# Editing an antibody against an ArsR family regulator

The target is an ArsR family transcriptional regulator from Halobacteria: MAGPHTSRLTETFDLLSHPYRRYVLYYLTRESEAVGIDTLAAVIANWDGDGTKTPPGSGRRDVETALRHTHLPKLADAGIVLFGTNADAIEFRATDRFDRILEETARLDGYMQTAPSE

The starting antibody Fv (chains numbered sequentially and prefixed H: and L:, with target residues unprefixed): VH: QITLKESGPTLVKPTQTLTLTCSFSGFSMSTSRVAVGWIRQPPGKALEWLALIFAKGTKSHTTSLKTRLTISKDTSKNQVVLTMTNMDPVDTATYYCARLVRTSIFGREHFDIWGQGTTVTVSS VL: ELVLTQPPSVSAAPGQKVTISCSGSSSDAEYLRISWYQQLPGTAPKLLIYDNDQRASGIPDRFSGSKSGTSATLGITGLQTGDEADYYCGTYIRSDYAVVFGGGTELTVL

This is the structural model for those sequences.
């Protein structure tokens, strides 16, 4: 059994090991308000970056099922997202420390959108 | 050029309801990741955040005044409206609206552009 | 409930430097990003610094920000009489959609 420091690091890598979880977090980081699971599923199903379409042929329904039953509960158990009362709204619980890790993985995934411009 | 301007009565009587309108230009709340907030400042005192409304309708209010405050928007008119019930002389303050934005995807929200403020006096 | 504490006042002579602190009341403040606002007498606040250390557009580099742990600092060098103002720190708490300001610091340039 790993000690507390190793467990925290291992948990972080586990959370970021699946492309669906990374892209959920990238999208939630961009948004200022809660996001519907159907929107997250659509964003992921249309994703076309390097290695980001892990299950070939996955449809929006398959992505939504994976988000609802596997990935979002895992992020919520780790305290990274919060479910709304009716469980259709997902809020990102960003921390300064986690944001730095996400920024680097986003760059490596080729996610980075540069347009904060208005 | 981005601007915000507060409008409404400058004098209200105790117990009355205050309605303030923030009219803005140079940005839209239709699809943006922005919010508009209200902040007040009693004479000689600190800034006090009151409420926020985001582009998609998420709202928040300072806890101590939550039952007295209502915030709403009319996206097509570029307006945000604050209503505060049961006004009291201690609510005398300058009221500001301001735009809340995030400059970096991984940054945090801050008020980048402020209106000039409108002074509201609550007196009989 | 998060409280941001600032000294009530600071002063320094023209040309000198001054720092203004902003201390968070809980360990959760370590994760927050601090913004700084200048309020010249009789005017609305103006953004100086966001995300702890990023200058807003048009702000001269004699204004700087930093953060260590739960405490943030605004630094002003080459003080000018026009810097005489009230200075507020602030932060946004994403989980609550809430804004918190510090109590403000009155800078006097002697």
């Amino acid at each position: 059994m790993a000690g507390p420091h190793t467990s925290r690091l291992t948990e972080t890598f586990d959370l970021l090991s699946h492309p669906y979880r990374r892209y959920v977090l990238y999208y939630l980081t961009r948004e200022s308000e809660a996001v519907g699971i159907d929107t997250l599923a659509a964003v992921i199903a249309n994703w076309d970056g390097d290695g980001t379409k892990t299950p070939p042929g996955s449809g929006r329904r398959d992505v939504e099922t994976a988000l609802r039953h596997t990935h979002l509960p895992k992020l919520a158990d780790a305290g990274i997202v919060l479910f709304g009362t009716n469980a259709d709204a997902i809020e990102f619980r960003a921390t300064d420390r986690f944001d730095r890790i996400l920024e680097e993985t986003a760059r490596l995934d080729g996610y980075m959108q540069t347009a904060p411009s208005e | 050029q981005i601007t915000l301007k507060e409008s409404g009565p400058t004098l209200v009587k105790p117990t009355q309801t205050l309605t303030l309108t923030c009219s803005f230009s140079g940005f839209s709340m239709s699809t943006s990741r922005v919010a508009v907030g209200w902040i007040r400042q009693p004479p000689g005192k600190a800034l006090e955040w009151l409420a926020l409304i985001f582009a998609k309708g998420t709202k928040s209010h300072t806890t101590s005044l939550k039952t007295r405050l209502t915030i709403s928007k009319d996206t097509s008119k570029n307006q945000v409206v604050l209503t505060m019930t049961n006004m009291d002389p201690v609510d005398t303050a300058t009221y500001y609206c301001a735009r809340l934005v995030r400059t970096s995807i991984f940054g945090r929200e801050h008020f980048d552009i402020w209106g000039q403020g409108t002074t509201v006096t609550v007196s009989s | 409930e998060l409280v941001l504490t600032q000294p009530p006042s600071v002063s320094a002579a023209p040309g000198q430097k001054v720092t203004i602190s902003c201390s968070g009341s809980s360990s959760d403040a370590e994760y927050l990003r601090i913004s700084w606002y200048q309020q010249l007498p009789g005017t609305a606040p103006k953004l100086l610094i966001y995300d702890n250390d990023q200058r807003a557009s048009g702000i001269p580099d004699r204004f700087s920000g930093s953060k260590s742990g739960t405490s943030a600092t605004l630094g002003i060098t080459g003080l000018q009489t026009g810097d005489e103002a009230d200075y507020y720190c602030g932060t946004y708490i994403r989980s609550d959609y809430a804004v918190v300001f510090g109590g403000g610091t009155e800078l006097t340039v002697l």

Every structure and binding effect here is computed, not measured.

## Mutant 1

H:Glu109 hydrogen-bonds to Ser32, and L:Ser95 grazes Glu91 and Arg93. Is H:E109R + L:S95V better than the start, worse, or a tie?

Result: Worse, by prediction, so the start remains the current lead. H:Arg109 keeps the Ser32 bond, while L:Val95 rests against Arg93 and bonds to it through its own backbone. However, H:Arg102 and L:Arg94 lose hydrogen bonds to the target's backbone, which may outweigh the gains.

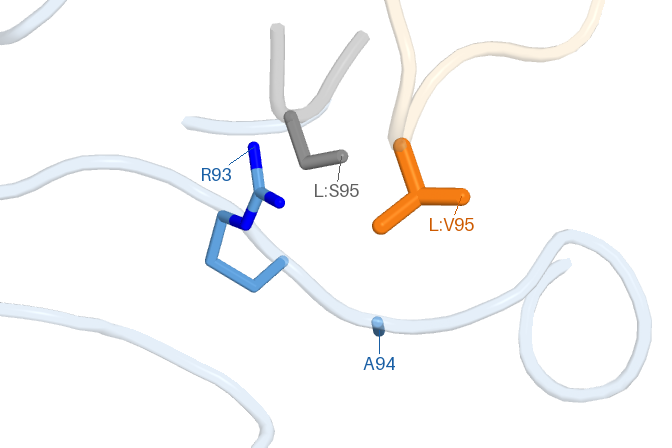
L:S95V is shown beside Arg93 and Ala94, with the old side chain gray, the new one orange and target residues blue. The close-ups each come from a single predicted structure, whose polar contacts are dashed; the text goes by what most predictions agree on, which may be fewer bonds.

## Mutant 2

H:Phe54 lies against Ser32 and Glu33, while L:Ser95 skims Glu91 and Arg93. Does H:F54N + L:S95E make a worse binder?

Result: Yes, predicted binding is worse. Neither new residue makes firm contact, and H:Lys56, H:Gly57 and H:Thr58 lose their backbone bonds to Glu33. The ring may help seat that glutamate against CDR-H2.

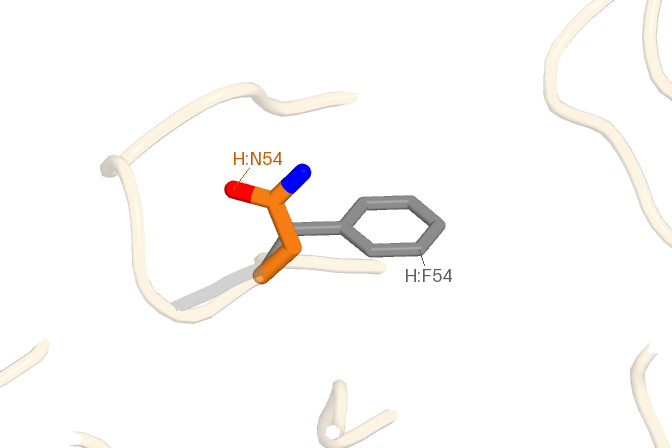
H:F54N is shown with the old binder overlaid on the new pose.

## Mutant 3

H:Lys56 forms a salt bridge with Glu31 and a backbone bond to Glu33; L:Tyr97 contacts Glu91. Does H:K56V + L:Y97I hurt binding?

Result: Yes, it is predicted to hurt. L:Ile97 meets Glu33 instead, which H:Val56 only brushes. Losing the charge pair and several CDR-H2 backbone bonds probably contributes.

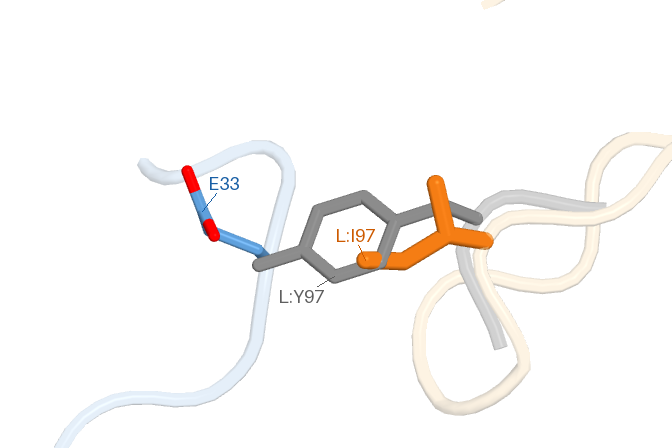
L:Y97I is shown beside Glu33, with the old binder overlaid on the new pose.

## Mutant 4

H:Phe54 covers Ser32 and Glu33, and H:Ala55's backbone bonds to Glu33. Should H:F54N + H:A55V be a priority to make?

Result: No, predicted binding falls. H:Asn54 hydrogen-bonds to Glu33, but H:Val55 makes no lasting contact and neighboring backbone bonds disappear. A polar side chain apparently cannot replace the loop's hold.

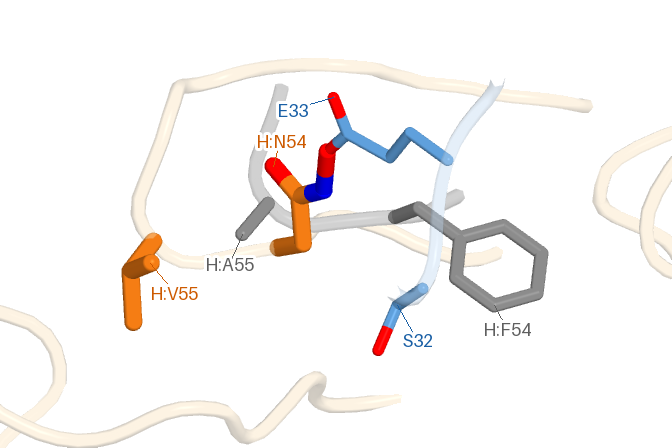
H:F54N + H:A55V is shown beside Ser32 and Glu33.

## Mutant 5

H:Arg102 bonds to the backbone of Thr29, Arg30 and Glu31. L:Arg94 does so at Leu28 and Glu31, and touches Phe92. Does H:R102K + L:R94L strengthen or weaken the complex?

Result: It weakens the modelled complex greatly, leaving no reliable pose to inspect. Leucine's side chain cannot donate hydrogen bonds, a plausible cost, though neither edit is isolated.

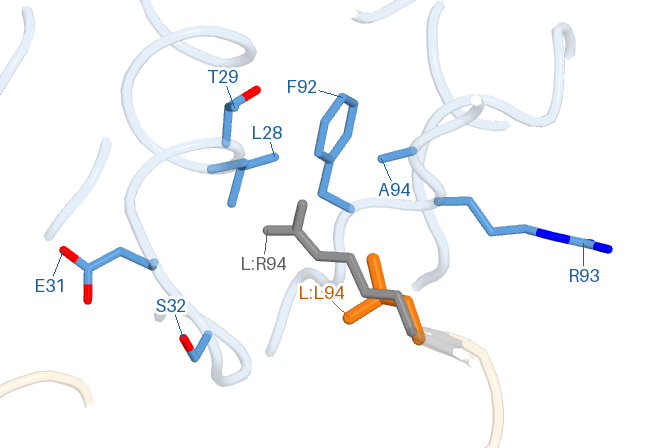
L:R94L is overlaid on the earlier pose near Leu28, Glu31 and Phe92.

## Mutant 6

H:Arg102 holds the target's backbone, and H:Phe106 nestles among Thr29, Leu102, Glu103, Ala106 and Met112. Does H:R102Y + H:F106L bind more tightly or more loosely?

Result: Far more loosely, by prediction, and its placement is uncertain. Leucine may underfill the largely nonpolar patch, and tyrosine may not reproduce arginine's bonds.

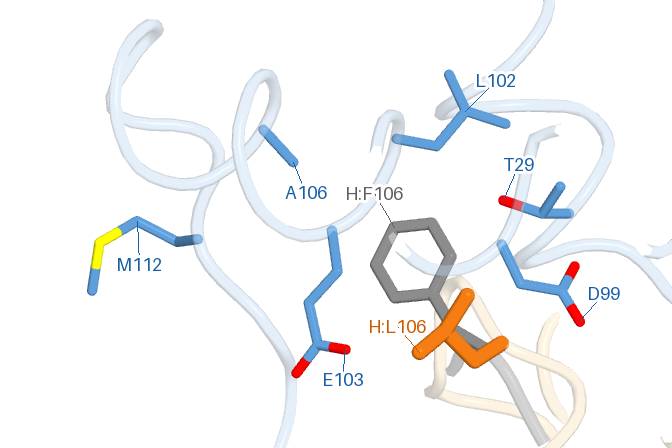
H:F106L is shown near Thr29, Leu102, Glu103, Ala106 and Met112.

## Mutant 7

H:Ile105 touches Thr29, Arg30 and Gln113; L:Tyr31 touches Thr95 and Arg97. Is H:I105L + L:Y31K better, worse, or a tie?

Result: Worse, as computed. H:Leu105 loses Thr29, and L:Lys31 only grazes Arg97. Leucine's different branching may fit less snugly, and Arg97 may repel lysine.

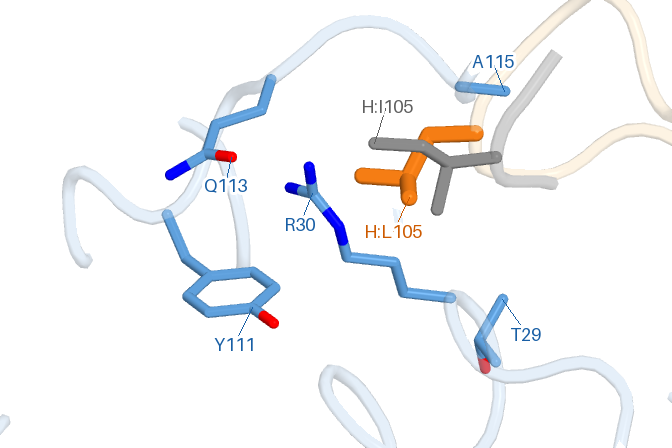
H:I105L is shown near Thr29, Arg30 and Gln113.

## Mutant 8

H:Phe106 occupies the patch around Leu102, and H:Arg108 pairs with Asp99. Does H:F106H + H:R108M make a worse binder?

Result: Yes, far worse in the prediction, with no dependable structure. Polar histidine probably suits that patch poorly, and methionine cannot form a salt bridge, but their shares are unknown.

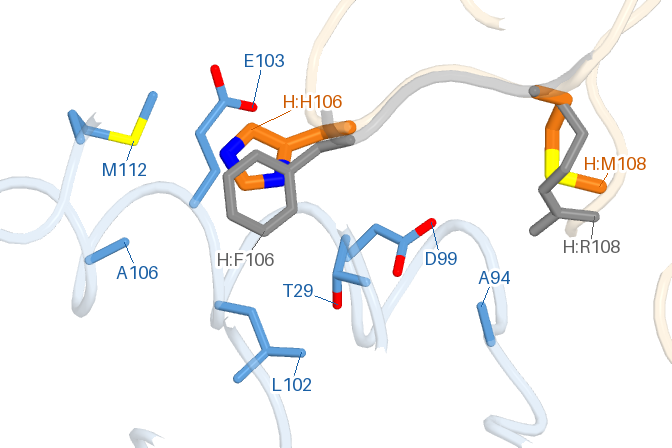
H:F106H + H:R108M is overlaid on the earlier pose near Asp99, Leu102 and Met112.

## Mutant 9

L:Arg94 bonds to the backbone of Leu28 and Glu31, and L:Tyr97 rests on Glu91. Does L:R94Q + L:Y97M hurt binding?

Result: No, predicted binding is essentially unchanged, and the current lead stays. The pose shifts, shedding some CDR-H2 bonds. L:Gln94 bonds to the backbone of Glu31 and Glu33, and L:Met97 contacts Glu33 and Ala34. Glutamine may be tolerated because it still donates hydrogen bonds.

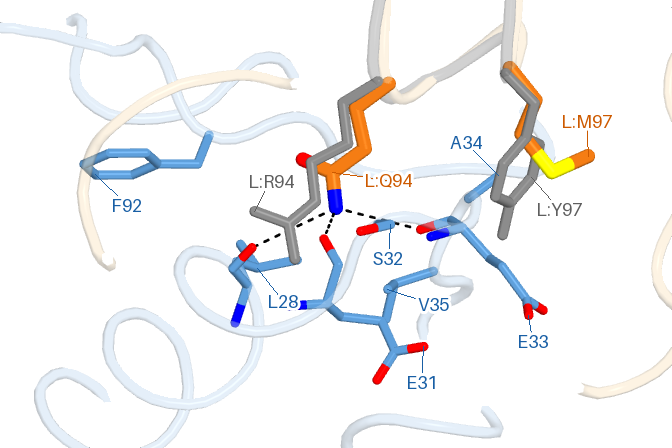
L:R94Q + L:Y97M is shown near Glu31, Glu33 and Ala34, with the old binder overlaid on the new pose.

## Mutant 10

H:Arg102 bonds to the backbone from Thr29 to Glu31, and H:Arg108 forms a salt bridge with Asp99. Should H:R102K + H:R108Q be prioritized?

Result: Yes, predicted binding rises, and this becomes the current lead. H:Lys102 keeps only the Thr29 bond, and H:Gln108 brushes Asp96. The benefit may arise elsewhere: H:Ile105 gains Tyr111 contact and a backbone-to-backbone bond with Gln113, while L:Leu32 meets Asp96.

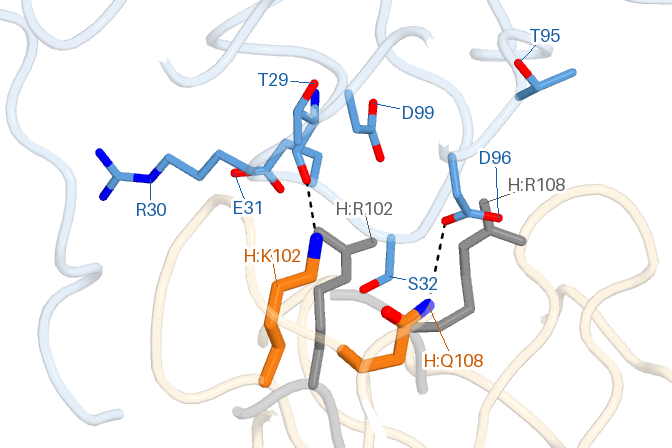
H:R102K + H:R108Q is shown near Thr29, Arg30, Glu31, Asp96 and Asp99.

## Mutant 11

H:Phe54 lies against Ser32 and Glu33, and H:Gln108 hardly reaches Asp96. Does H:F54Y + H:Q108Y strengthen or weaken the complex?

Result: Neither, by prediction, so it is not kept. H:Tyr54 preserves the packing, suggesting that either ring serves. H:Tyr108 hydrogen-bonds to Asp96, a gain perhaps offset by losses elsewhere.

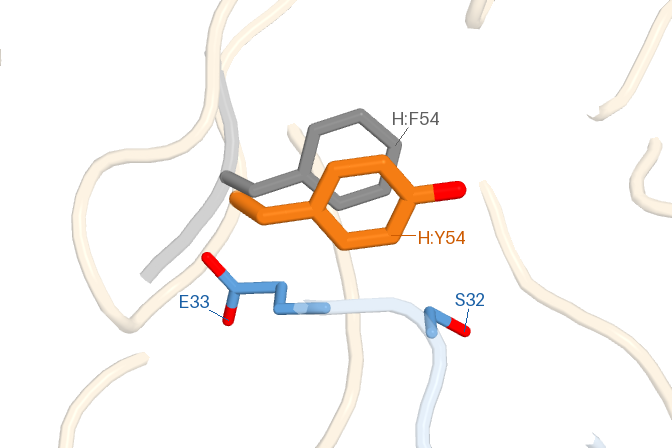
H:F54Y is shown beside Ser32 and Glu33.

## Mutant 12

H:Ala55's backbone bonds to Glu33. L:Arg94 now touches Phe92, bonds to Ala94's backbone and pairs with Asp99. Does H:A55L + L:R94M bind more tightly or more loosely?

Result: Much more loosely, as modelled, with no trustworthy pose. Methionine lacks arginine's charge and hydrogen-bond donors, and leucine may crowd CDR-H2; either could be responsible.

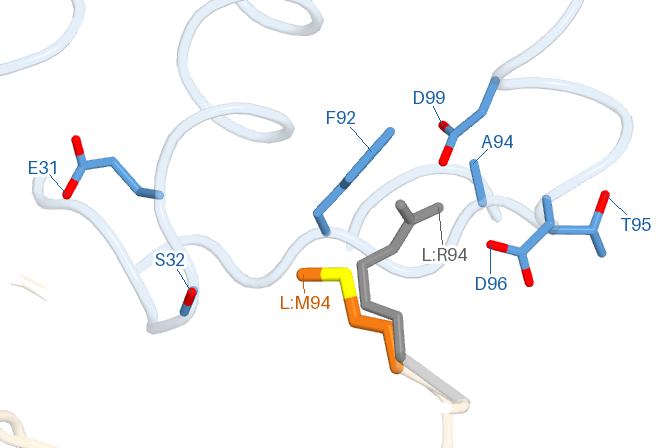
L:R94M is overlaid on the earlier pose near Phe92, Ala94 and Asp99.

## Mutant 13

H:Arg33 pairs with Glu31 but sits near the like-charged Arg30; H:Gly57's backbone bonds to Glu33. Is H:R33Y + H:G57T better, worse, or a tie?

Result: A predicted tie, so the current lead stands. H:Tyr33 leans on Arg30 and Pro116, and H:Thr57 keeps the backbone bond. New packing and relieved repulsion may balance the lost salt bridge.

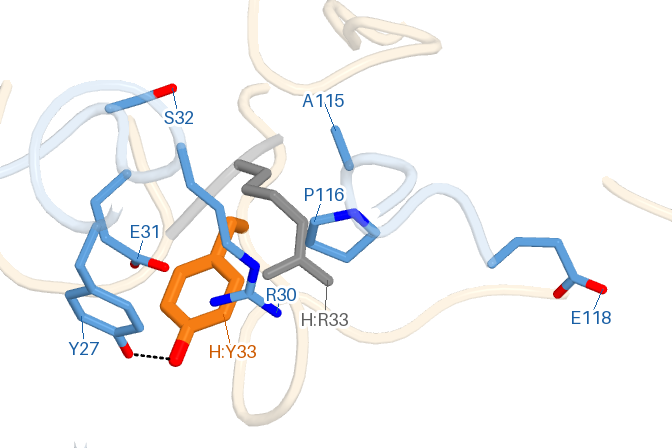
H:R33Y is shown near Arg30, Glu31 and Pro116.

## Mutant 14

L:Glu30 has no stable partner on the target, while L:Tyr31 contacts Asp96 and Arg97. Does L:E30Q + L:Y31G make a worse binder?

Result: No, it is expected to bind about the same, and is not kept. L:Gly31 gives up the ring's packing, but L:Gln30 hydrogen-bonds to Arg97, possibly compensating.

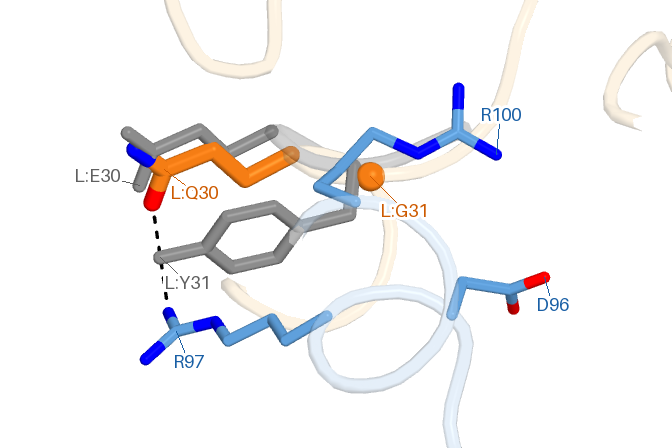
L:E30Q + L:Y31G is shown near Asp96, Arg97 and Arg100.

## Mutant 15

H:Lys102 bonds to Thr29's backbone, and L:Leu32 rests against Asp96. Does H:K102R + L:L32I hurt binding?

Result: Yes, predicted binding drops sharply. H:Arg102 keeps the Thr29 bond, but L:Ile32 scarcely reaches Asp96, H:Ile105 loses its Thr29 packing and Gln113 bond, and L:Arg94 loses its Ala94 bond. These conservative swaps seem to undo part of the current lead's fit.

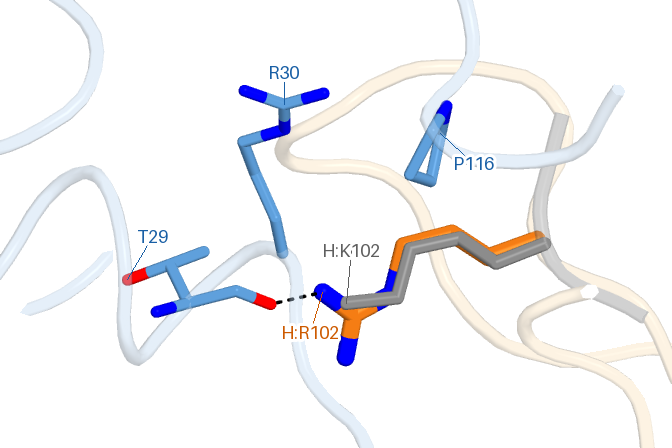
H:K102R is shown near Thr29, Arg30 and Pro116.

## Mutant 16

H:Thr58 bonds to Glu33 through both backbone and side chain, and H:Glu109 bonds to Ser32. Does H:T58M + H:E109D deserve priority?

Result: Not particularly; predicted binding is about the same, and the current lead stays. H:Met58 retains the backbone bond and packing, while the shorter H:Asp109 only skims Ser32. The lost side-chain bonds appear dispensable.

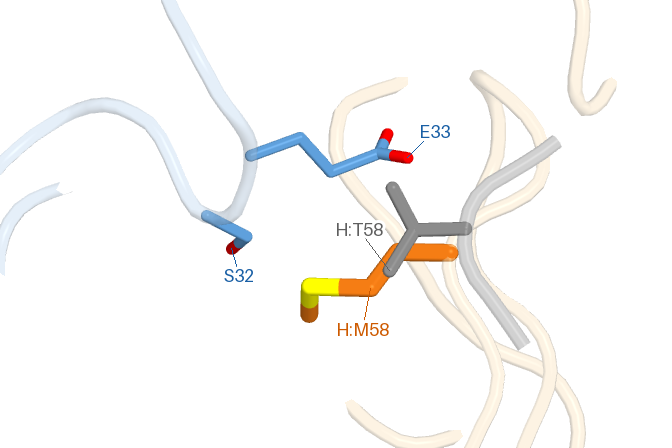
H:T58M is shown beside Ser32 and Glu33.

## Mutant 17

H:Glu109 bonds to Ser32, and L:Ser95 grazes Arg93. Does H:E109R + L:S95V strengthen or weaken the current lead's complex?

Result: It strengthens the predicted complex and is kept. L:Val95 adds packing and a backbone bond to Arg93, while H:Arg109 lightly touches Arg30, Glu31 and Ser32. The same pair hurt in mutant 1, perhaps because it cost bonds that the current lead already does without.

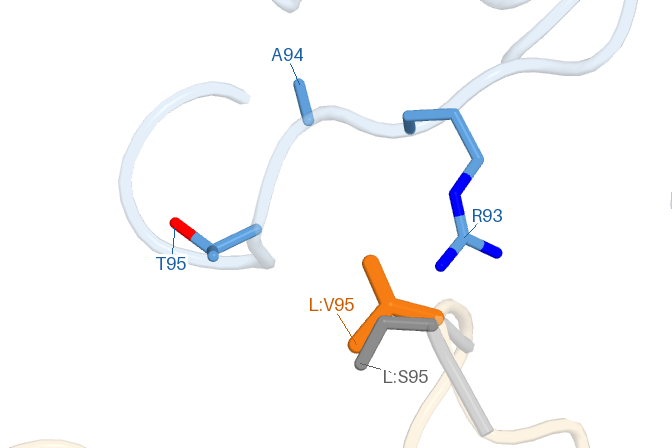
L:S95V is shown near Arg93, Ala94 and Thr95.

## What does this target want from a binder?

The best design carries H:R102K + H:R108Q + H:E109R + L:S95V. It is predicted to bind far better than the start, with moderate confidence in its modelled interface.

Its sequence: VH: QITLKESGPTLVKPTQTLTLTCSFSGFSMSTSRVAVGWIRQPPGKALEWLALIFAKGTKSHTTSLKTRLTISKDTSKNQVVLTMTNMDPVDTATYYCARLVKTSIFGQRHFDIWGQGTTVTVSS VL: ELVLTQPPSVSAAPGQKVTISCSGSSSDAEYLRISWYQQLPGTAPKLLIYDNDQRASGIPDRFSGSKSGTSATLGITGLQTGDEADYYCGTYIRVDYAVVFGGGTELTVL

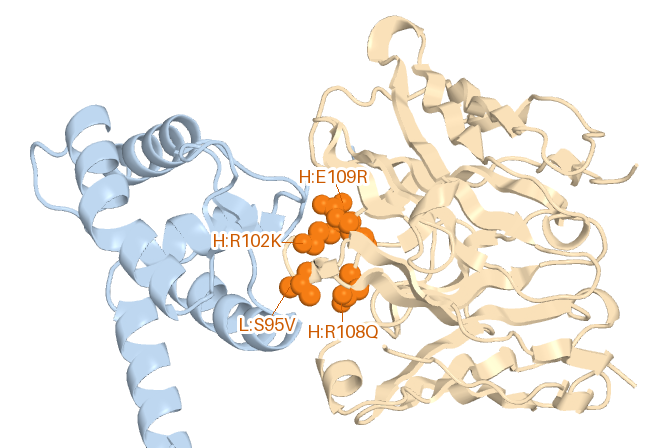
The whole final complex is shown with the target pale blue, the binder pale orange and side chains that differ from the start as orange spheres.

Because edits came in pairs, preferences at single positions are inferences. The predictions favor a hydrophobic CDR-H3 tip, with H:Phe106 against Leu102 and Ala106, and H:Ile105 spanning Thr29, Arg30 and the stretch from Tyr111 to Ala115. Around Glu33, they favor an aromatic ring at H:54 and a small H:Ala55, leaving the CDR-H2 backbone free to cradle the glutamate. At L:94 they favor a hydrogen-bond donor, arginine or glutamine, that reaches the target's backbone.

They also favor H:Lys102 near Thr29 together with neutral H:Gln108 near Asp96 and, on that background, L:Val95 against Arg93 together with H:Arg109. Positions H:33, H:57 and H:58 appear more forgiving. The predictions argue against nonpolar side chains at L:94, smaller or polar replacements for H:Phe106, asparagine at H:54 and extra bulk at H:55.